# Reading a Nanobody Interface, Mutation by Mutation

The binder covers a patch of aromatic side chains and arginines, spread over the helices, strands and loops of an actinomycete F420-dependent PPOX class oxidoreductase (TIGR03618 family). All structures and binding effects here are computed, not measured, and may be mistaken.

Target: MVSRESTTSRNHSGKLAEYCEDMDIEAALEHIRKNGAGTLATLFPDGRPHLSVVFASVVDDALWISSRQPLVKAKNIRRDQRVAFSSGIGEWVTVEGTGHIHDGDDVLERLRTYYRTARGEHPDWNEYDRAMIRDQRLIIEIVPARAYGGARG

Starting nanobody: EVQLLESGGGLVQPGGSLRLSCAASGRTSGIGLIGWFRQAPGKGREFVATIDLLLDLTYYGDSVKGRFTISRDNSKNTAYLQMNSLRAEDTAVYYCAAQDGSRKGIDEQGSYDYWGQGTQVTVSS

Computed backbone of the complex, before any changes:
């Protein structure tokens, strides 16, 4: 199936009850802006999937996830950039793309942007920065390539 | 619907320590924040500490920074408040509170959806 348009009947709530194999990436990002909690898939060296619960912020048409240097997801992405992120039950989206680790000189600025997008202003940005350094935090940027999703009625 | 149950309160001397627990039960999968407020006699509720379960971050009120530590045990749906170097002004009823989802107002009691019944902490010589 090359792709399918979601132009069929509405469910009880007025939402489309259909799977979309070739979803517009911006529509998927808009869904994630409303609820960034989801599952990140990365790949072990042998190709087995690693799944973890994460929170994604939409920044500049990409997904940003705060992670830590020693975690498996960070190690996996450094080796194999192929990732997927999925969010939602009922109305759900999946974004596939490439993951990019940001842990250089701008990481604290990126971590503040990530937090601000997710929660707004932090009550004490200096304390936040200290915690980010202590936890060895970094940003995973997912550059989207494809999206799909659906709604269950 | 979420139920919160506090435990670990009691009487302690100045300089002592206590550990409070907050066990969450029910539909807990949507909880994004879990934390603690306290109310001393004749005063309003004061923010003490919270942990953001989605972002894995902790927050502390100015009066308790450096003395209190909030943590969690994911296997038990339980948050803990370790209270060290206790002072008489820490005497209060301590309430566990939780926020459904990911909203603003980390330190505002009005942003929390679920509340426990409270546990008394008394610091007195």
């Amino acid at each position: 199936m090359v792709s399918r348009e979601s132009t069929t009947s509405r469910n009880h709530s007025g939402k489309l009850a259909e799977y979309c194999e070739d979803m517009d990436i911006e529509a998927a990002l808009e869904h994630i802006r409303k609820n960034g909690a989801g599952t990140l898939a990365t790949l072990f060296p042998d190709g087995r999937p690693h799944l973890s619960v994460v929170f994604a912020s939409v920044v500049d048409d990409a997904l940003w996830i705060s992670s830590r240097q020693p975690l498996v997801k960070a190690k996996n992405i450094r080796r194999d950039q192929r990732v997927a992120f999925s969010s939602g039950i009922g109305e759900w989206v999946t974004v596939e793309g490439t993951g990019h680790i940001h842990d250089g000189d701008d990481v604290l600025e990126r971590l503040r942007t990530y937090y601000r997008t997710a929660r707004g202003e932090h009550p004490d940005w200096n304390e936040y920065d200290r915690a980010m350094i202590r936890d060895q935090r970094l940003i995973i940027e997912i550059v989207p390539a494809r999206a799909y999703g659906g709604a269950r009625g | 619907e979420v139920q919160l149950l506090e435990s670990g309160g009691g009487l302690v001397q100045p300089g002592g320590s206590l550990r409070l627990s907050c066990a969450a039960s029910g539909r807990t999968s949507g909880i994004g924040l879990i934390g603690w407020f306290r109310q001393a006699p004749g005063k309003g509720r004061e923010f003490v500490a919270t942990i953001d379960l989605l972002l894995d971050l902790t927050y502390y009120g100015d009066s308790v920074k450096g003395r209190f530590t909030i943590s969690r045990d994911n296997s038990k749906n339980t948050a803990y408040l370790q209270m060290n170097s206790l002072r008489a002004e820490d005497t209060a009823v301590y309430y566990c509170a939780a926020q459904d989802g990911s909203r603003k107002g980390i330190d505002e009691q009005g942003s929390y959806d679920y509340w426990g019944q409270g546990t008394q902490v008394t610091v007195s010589s």

Numbering runs sequentially along each chain, without an antibody scheme. Initially, the binder's CDR2 supplies most contacts: L54, L55, L57 and Y59 lie against the target's F55, Y114, Y115, Y128 and their neighbours, while the binder's D52 and D56 pair with target R119 and R137, respectively. Each trial is compared with the working design, the best so far.

## Trial 1

Q: How would binding shift if the binder took on D100->G + S102->N + R103->S?

A: It would probably strengthen. In CDR3, N102 hydrogen-bonds to the backbone of target K34 and G36, where serine made only glancing contacts nearby. The backbone bond to target R119 passes from binder position 103 to G101, position 100 stays out of contact, and CDR2 loses its backbone bonds to target R137. No mutation can be credited alone, and all three carry forward.

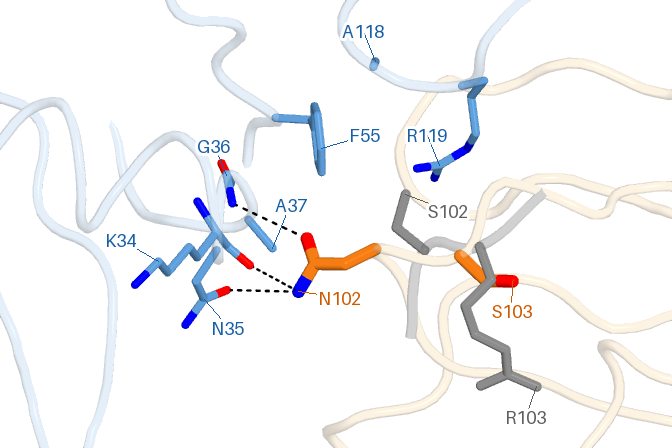
S102->N + R103->S near target K34, G36 and R119, with old side chains gray, new ones orange and target residues blue. Only one of the repeated predictions is pictured each time, with dashes for its possible hydrogen bonds; the text goes by what most predictions agree on, which may be fewer bonds.

## Trial 2

Q: Would the Q99->F variant bind less well than the working design?

A: Yes, the prediction is weaker binding. Neither side chain at this CDR3 position steadily touches the target. Binder L55 regains its bond to target R137, but G101 and K104 lose hold of target R119, suggesting that the ring disturbs the loop.

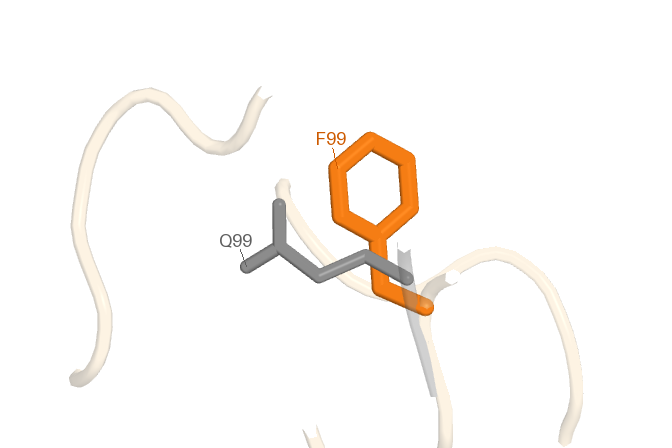
Q99->F, with no target residue close enough to draw.

## Trial 3

Q: What is the expected affinity change for L55->P?

A: A large decrease. Proline keeps target Y115 but trades F55, Y114 and R119 for Y128, M132 and R137. Nearby, binder D56 loses its salt bridge and Y59 its hydrogen bond. Proline's rigid backbone may distort CDR2.

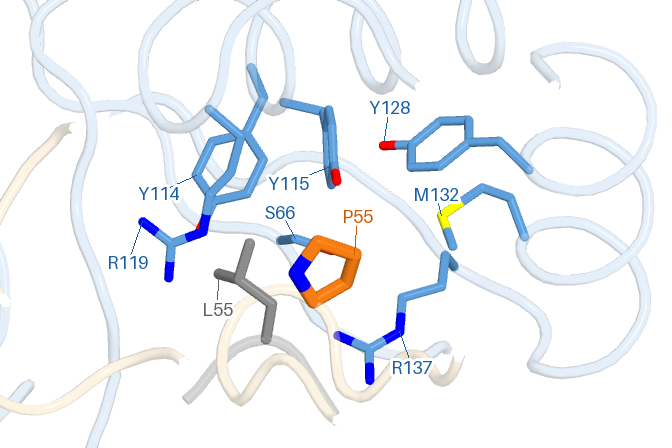
L55->P among target Y114, Y115, Y128 and M132.

## Trial 4

Q: How would binding shift with L33->E + D56->I + L57->P?

A: It would likely weaken sharply. No reliable pose emerges. The mutations add a charge to CDR1, remove the acid paired with target R137 and replace a leucine resting on target Y115 and Y128. Their effects cannot be separated.

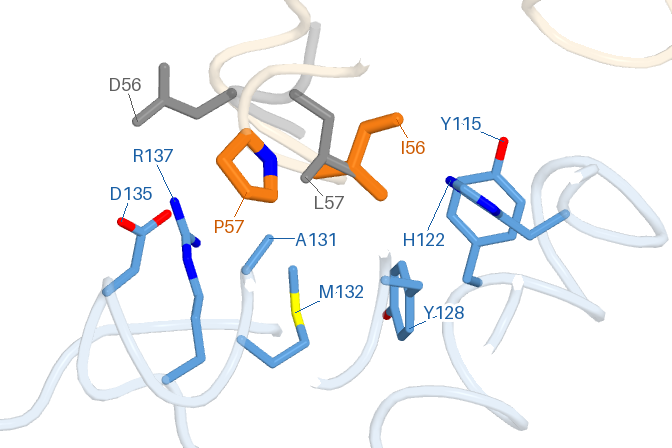
D56->I + L57->P near target Y115, Y128 and R137.

## Trial 5

Q: Would L57->I bind less well than the working design?

A: Yes, far less well in the model. Isoleucine retains target Y115 and Y128 and adds M132, while binder N102 loses its bond to target G36. These contacts hardly explain so large a drop, though branching next to the backbone may fit poorly here.

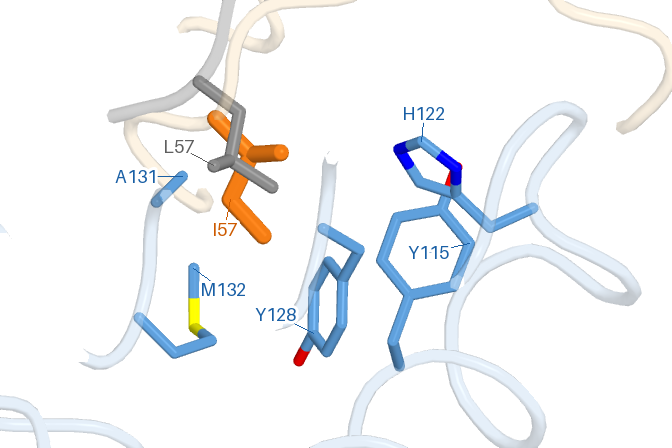
L57->I beside target Y115, Y128 and M132.

## Trial 6

Q: What is the expected affinity change for L54->A?

A: A decrease. Alanine still meets target F55 but presumably covers less of its ring. Binder N102 again loses its bond to target G36.

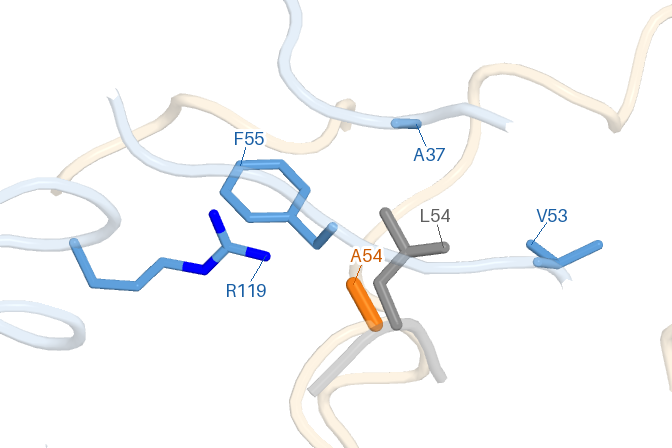
L54->A beside target F55.

## Trial 7

Q: How would binding shift with L55->I?

A: It would probably strengthen. The pose moves: isoleucine keeps target Y115, exchanges F55, Y114 and R119 for M132 and R137, and forms a backbone bond to R137. Binder D52 replaces Y59 against target Y115, and binder D56 loses its salt bridge. Isoleucine may fit this hydrophobic patch better without proline's backbone constraints. The mutation carries forward.

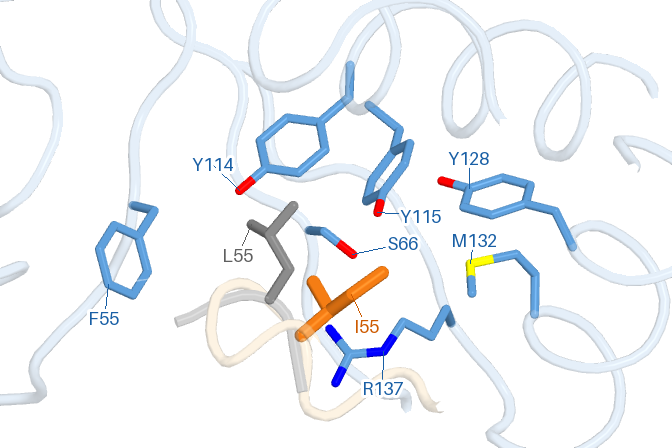
L55->I among target Y115, M132 and R137.

## Trial 8

Q: Would G101->M bind less well than the working design?

A: No, it is predicted to bind better. Glycine had no steady contact, whereas methionine rests on target A37 and bonds through its backbone to R119. Its flexible, nonpolar chain plausibly fills unused space. The pose moves again: binder D52 leaves target Y115, while binder I55, D56 and L57 gain target Y114, R137 and M132, respectively. M101 joins the working design.

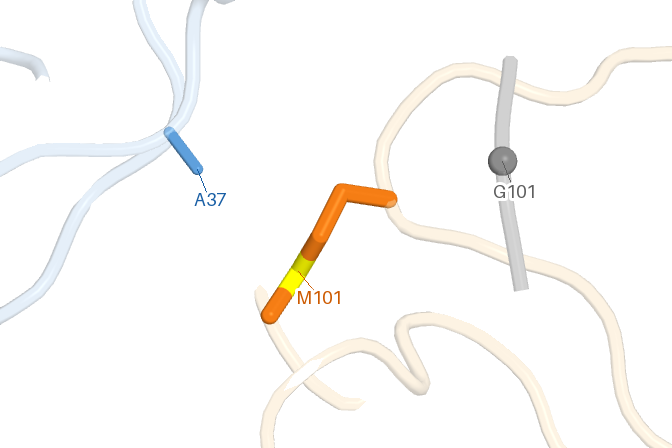
G101->M beside target A37, with the old binder laid onto the new pose.

## Trial 9

Q: What is the expected affinity change for Q99->F in this newer working design?

A: A large decrease. Position 99 still has no steady target contact, so the contacts offer no explanation. An effect on CDR3's shape would fit both attempts.

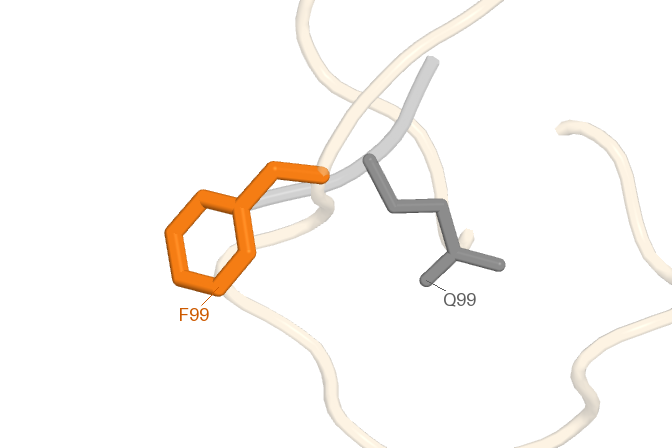
Q99->F, with no target residue within drawing range.

## Trial 10

Q: How would binding shift with N102->S?

A: It would likely weaken greatly. Asparagine's bond to the backbone of target K34 disappears, and the shorter serine, apparently unable to reach, only grazes the surface. Binder I55 also loses target Y114, and binder D56 its bond to target R137.

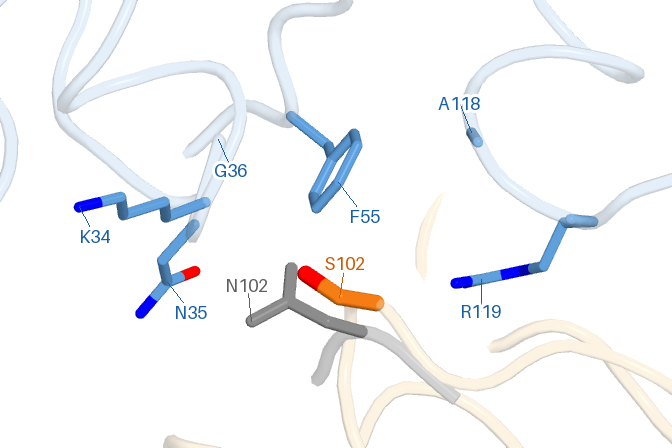
N102->S near target K34, N35 and G36.

## Trial 11

Q: Would L33->A bind less well than the working design?

A: Yes, a loss is predicted. This CDR1 leucine lies against target R119, which alanine scarcely reaches. Other contacts form with R119, but CDR2 loses some with target Y114, Y115 and R137. Leucine probably helps by covering the arginine's nonpolar stem.

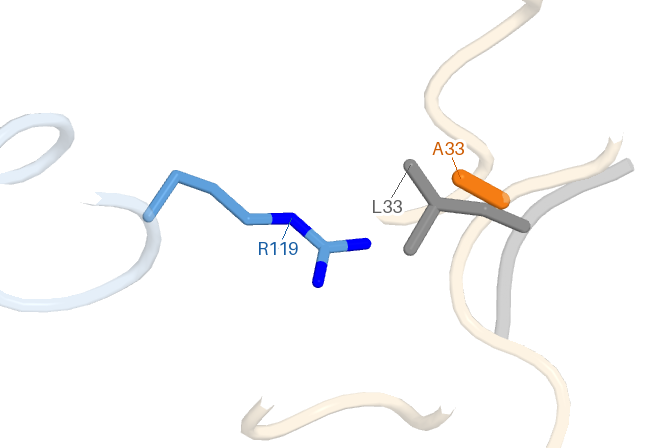
L33->A beside target R119.

## Trial 12

Q: What is the expected affinity change for I106->R?

A: A large decrease. This CDR3 position trades packing on target P123 for hydrogen bonds to the backbone of R119 and E121. Despite gains elsewhere, binder L33, D56 and L57 lose contacts. The new bonds apparently cannot repay the lost packing and the cost of shielding a charge from water.

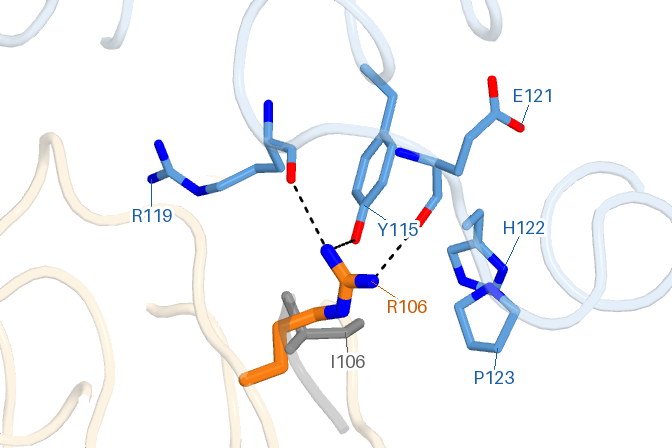
I106->R near target R119, E121 and P123.

## Trial 13

Q: How would binding shift with L57->V?

A: It would likely weaken markedly. Leucine nestles against target Y115, Y128 and M132, while valine merely brushes H122 and M132. Valine is shorter, but it also branches next to the backbone like isoleucine, so shape seems to matter as well as size.

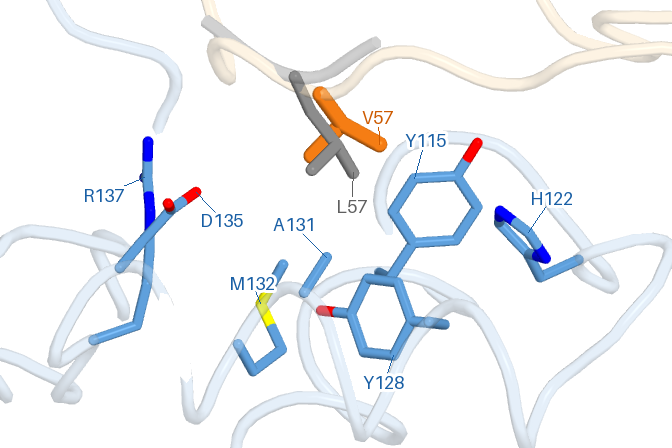
L57->V near target Y115, H122, Y128 and M132.

## Trial 14

Q: Would D52->I + L57->F + M101->R bind less well than the working design?

A: Yes, much less well by prediction. The model cannot place the binder reliably. The mutations remove the acid paired with target R119, enlarge the residue against Y128 and put a charge where methionine met A37. Any of these could contribute.

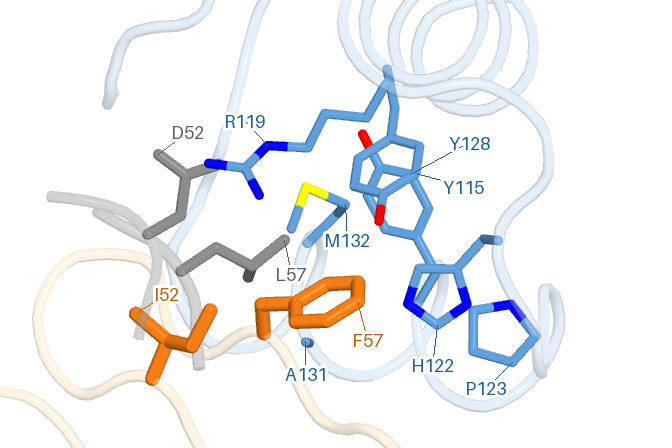
D52->I + L57->F near target Y115, R119 and Y128.

## Trial 15

Q: What is the expected affinity change for D107->I?

A: A decrease. The CDR3 aspartate rests against target P123, but isoleucine makes no lasting contact. CDR2 rearranges too, gaining some contacts and losing others, including its packing on target Y114. This position may suit a small polar residue.

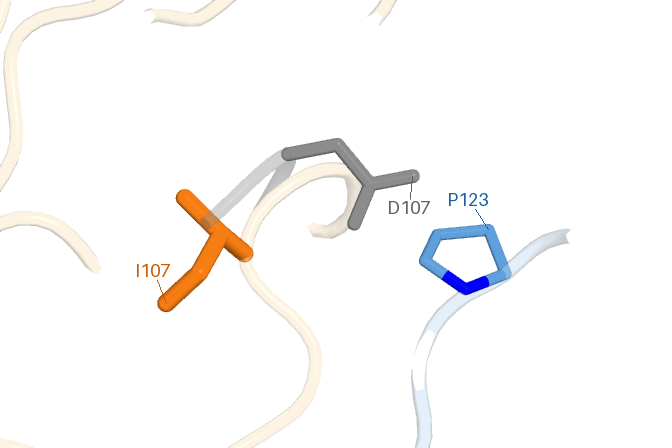
D107->I near target P123.

## Trial 16

Q: How would binding shift with L57->F + N102->S + S103->G?

A: It would likely weaken steeply. Phenylalanine keeps target Y128 and M132 and adds H122 and A131, but both it and binder I55 lose target Y115. Binder G103 gains a backbone bond to target R119, while S102 loses the bond to target K34. N102->S alone caused a large predicted drop, so phenylalanine's share is unclear.

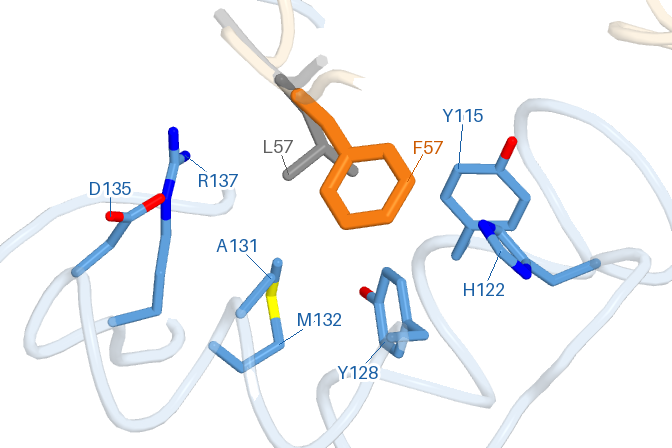
L57->F among target Y115, H122, Y128, A131 and M132.

## Trial 17

Q: Would I55->W + D56->Q + M101->F bind less well than the working design?

A: Yes, it is expected to bind far less well. No dependable pose is found. Bulky rings replace the side chains against target Y114, Y115 and A37, and glutamine removes the charge now paired with target R68. Crowding and lost attraction are both plausible causes.

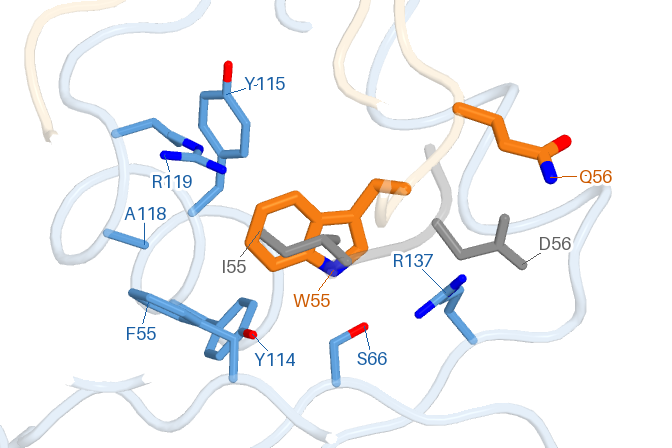
I55->W + D56->Q near target Y114, Y115 and R137.

## The final design

The best design comes from trial 8 and carries L55->I + D100->G + G101->M + S102->N + R103->S. It is predicted to bind far better than the starting nanobody, with a confidently modelled interface.

Final nanobody: EVQLLESGGGLVQPGGSLRLSCAASGRTSGIGLIGWFRQAPGKGREFVATIDLLIDLTYYGDSVKGRFTISRDNSKNTAYLQMNSLRAEDTAVYYCAAQGMNSKGIDEQGSYDYWGQGTQVTVSS

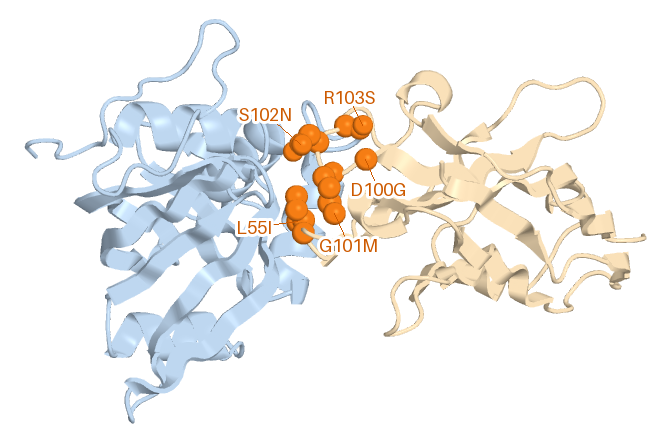
The final complex, with the target pale blue, the binder pale orange and side chains that differ from the start as orange spheres.

## What this target wants

The predictions favor an aliphatic CDR2 core: leucine at binder position 54 against target F55, isoleucine at 55 against Y114 and Y115, and leucine at 57 against Y115, Y128 and M132. The binder's D52 and D56 pair with target R119 and R68, though neither was mutated alone, and its unchanged Y59 covers the target's H122 loop.

Around this core, the predictions favor methionine at binder position 101 on target A37, asparagine at 102 reaching the backbone of K34, leucine at 33 over R119, and isoleucine at 106 with aspartate at 107 beside P123.

In the binder, they argue against shortening 33, 54 or 102, and against proline at 55, isoleucine or valine at 57, arginine at 106 and isoleucine at 107. They also disfavor phenylalanine at 99, even though it makes no steady contact with the target.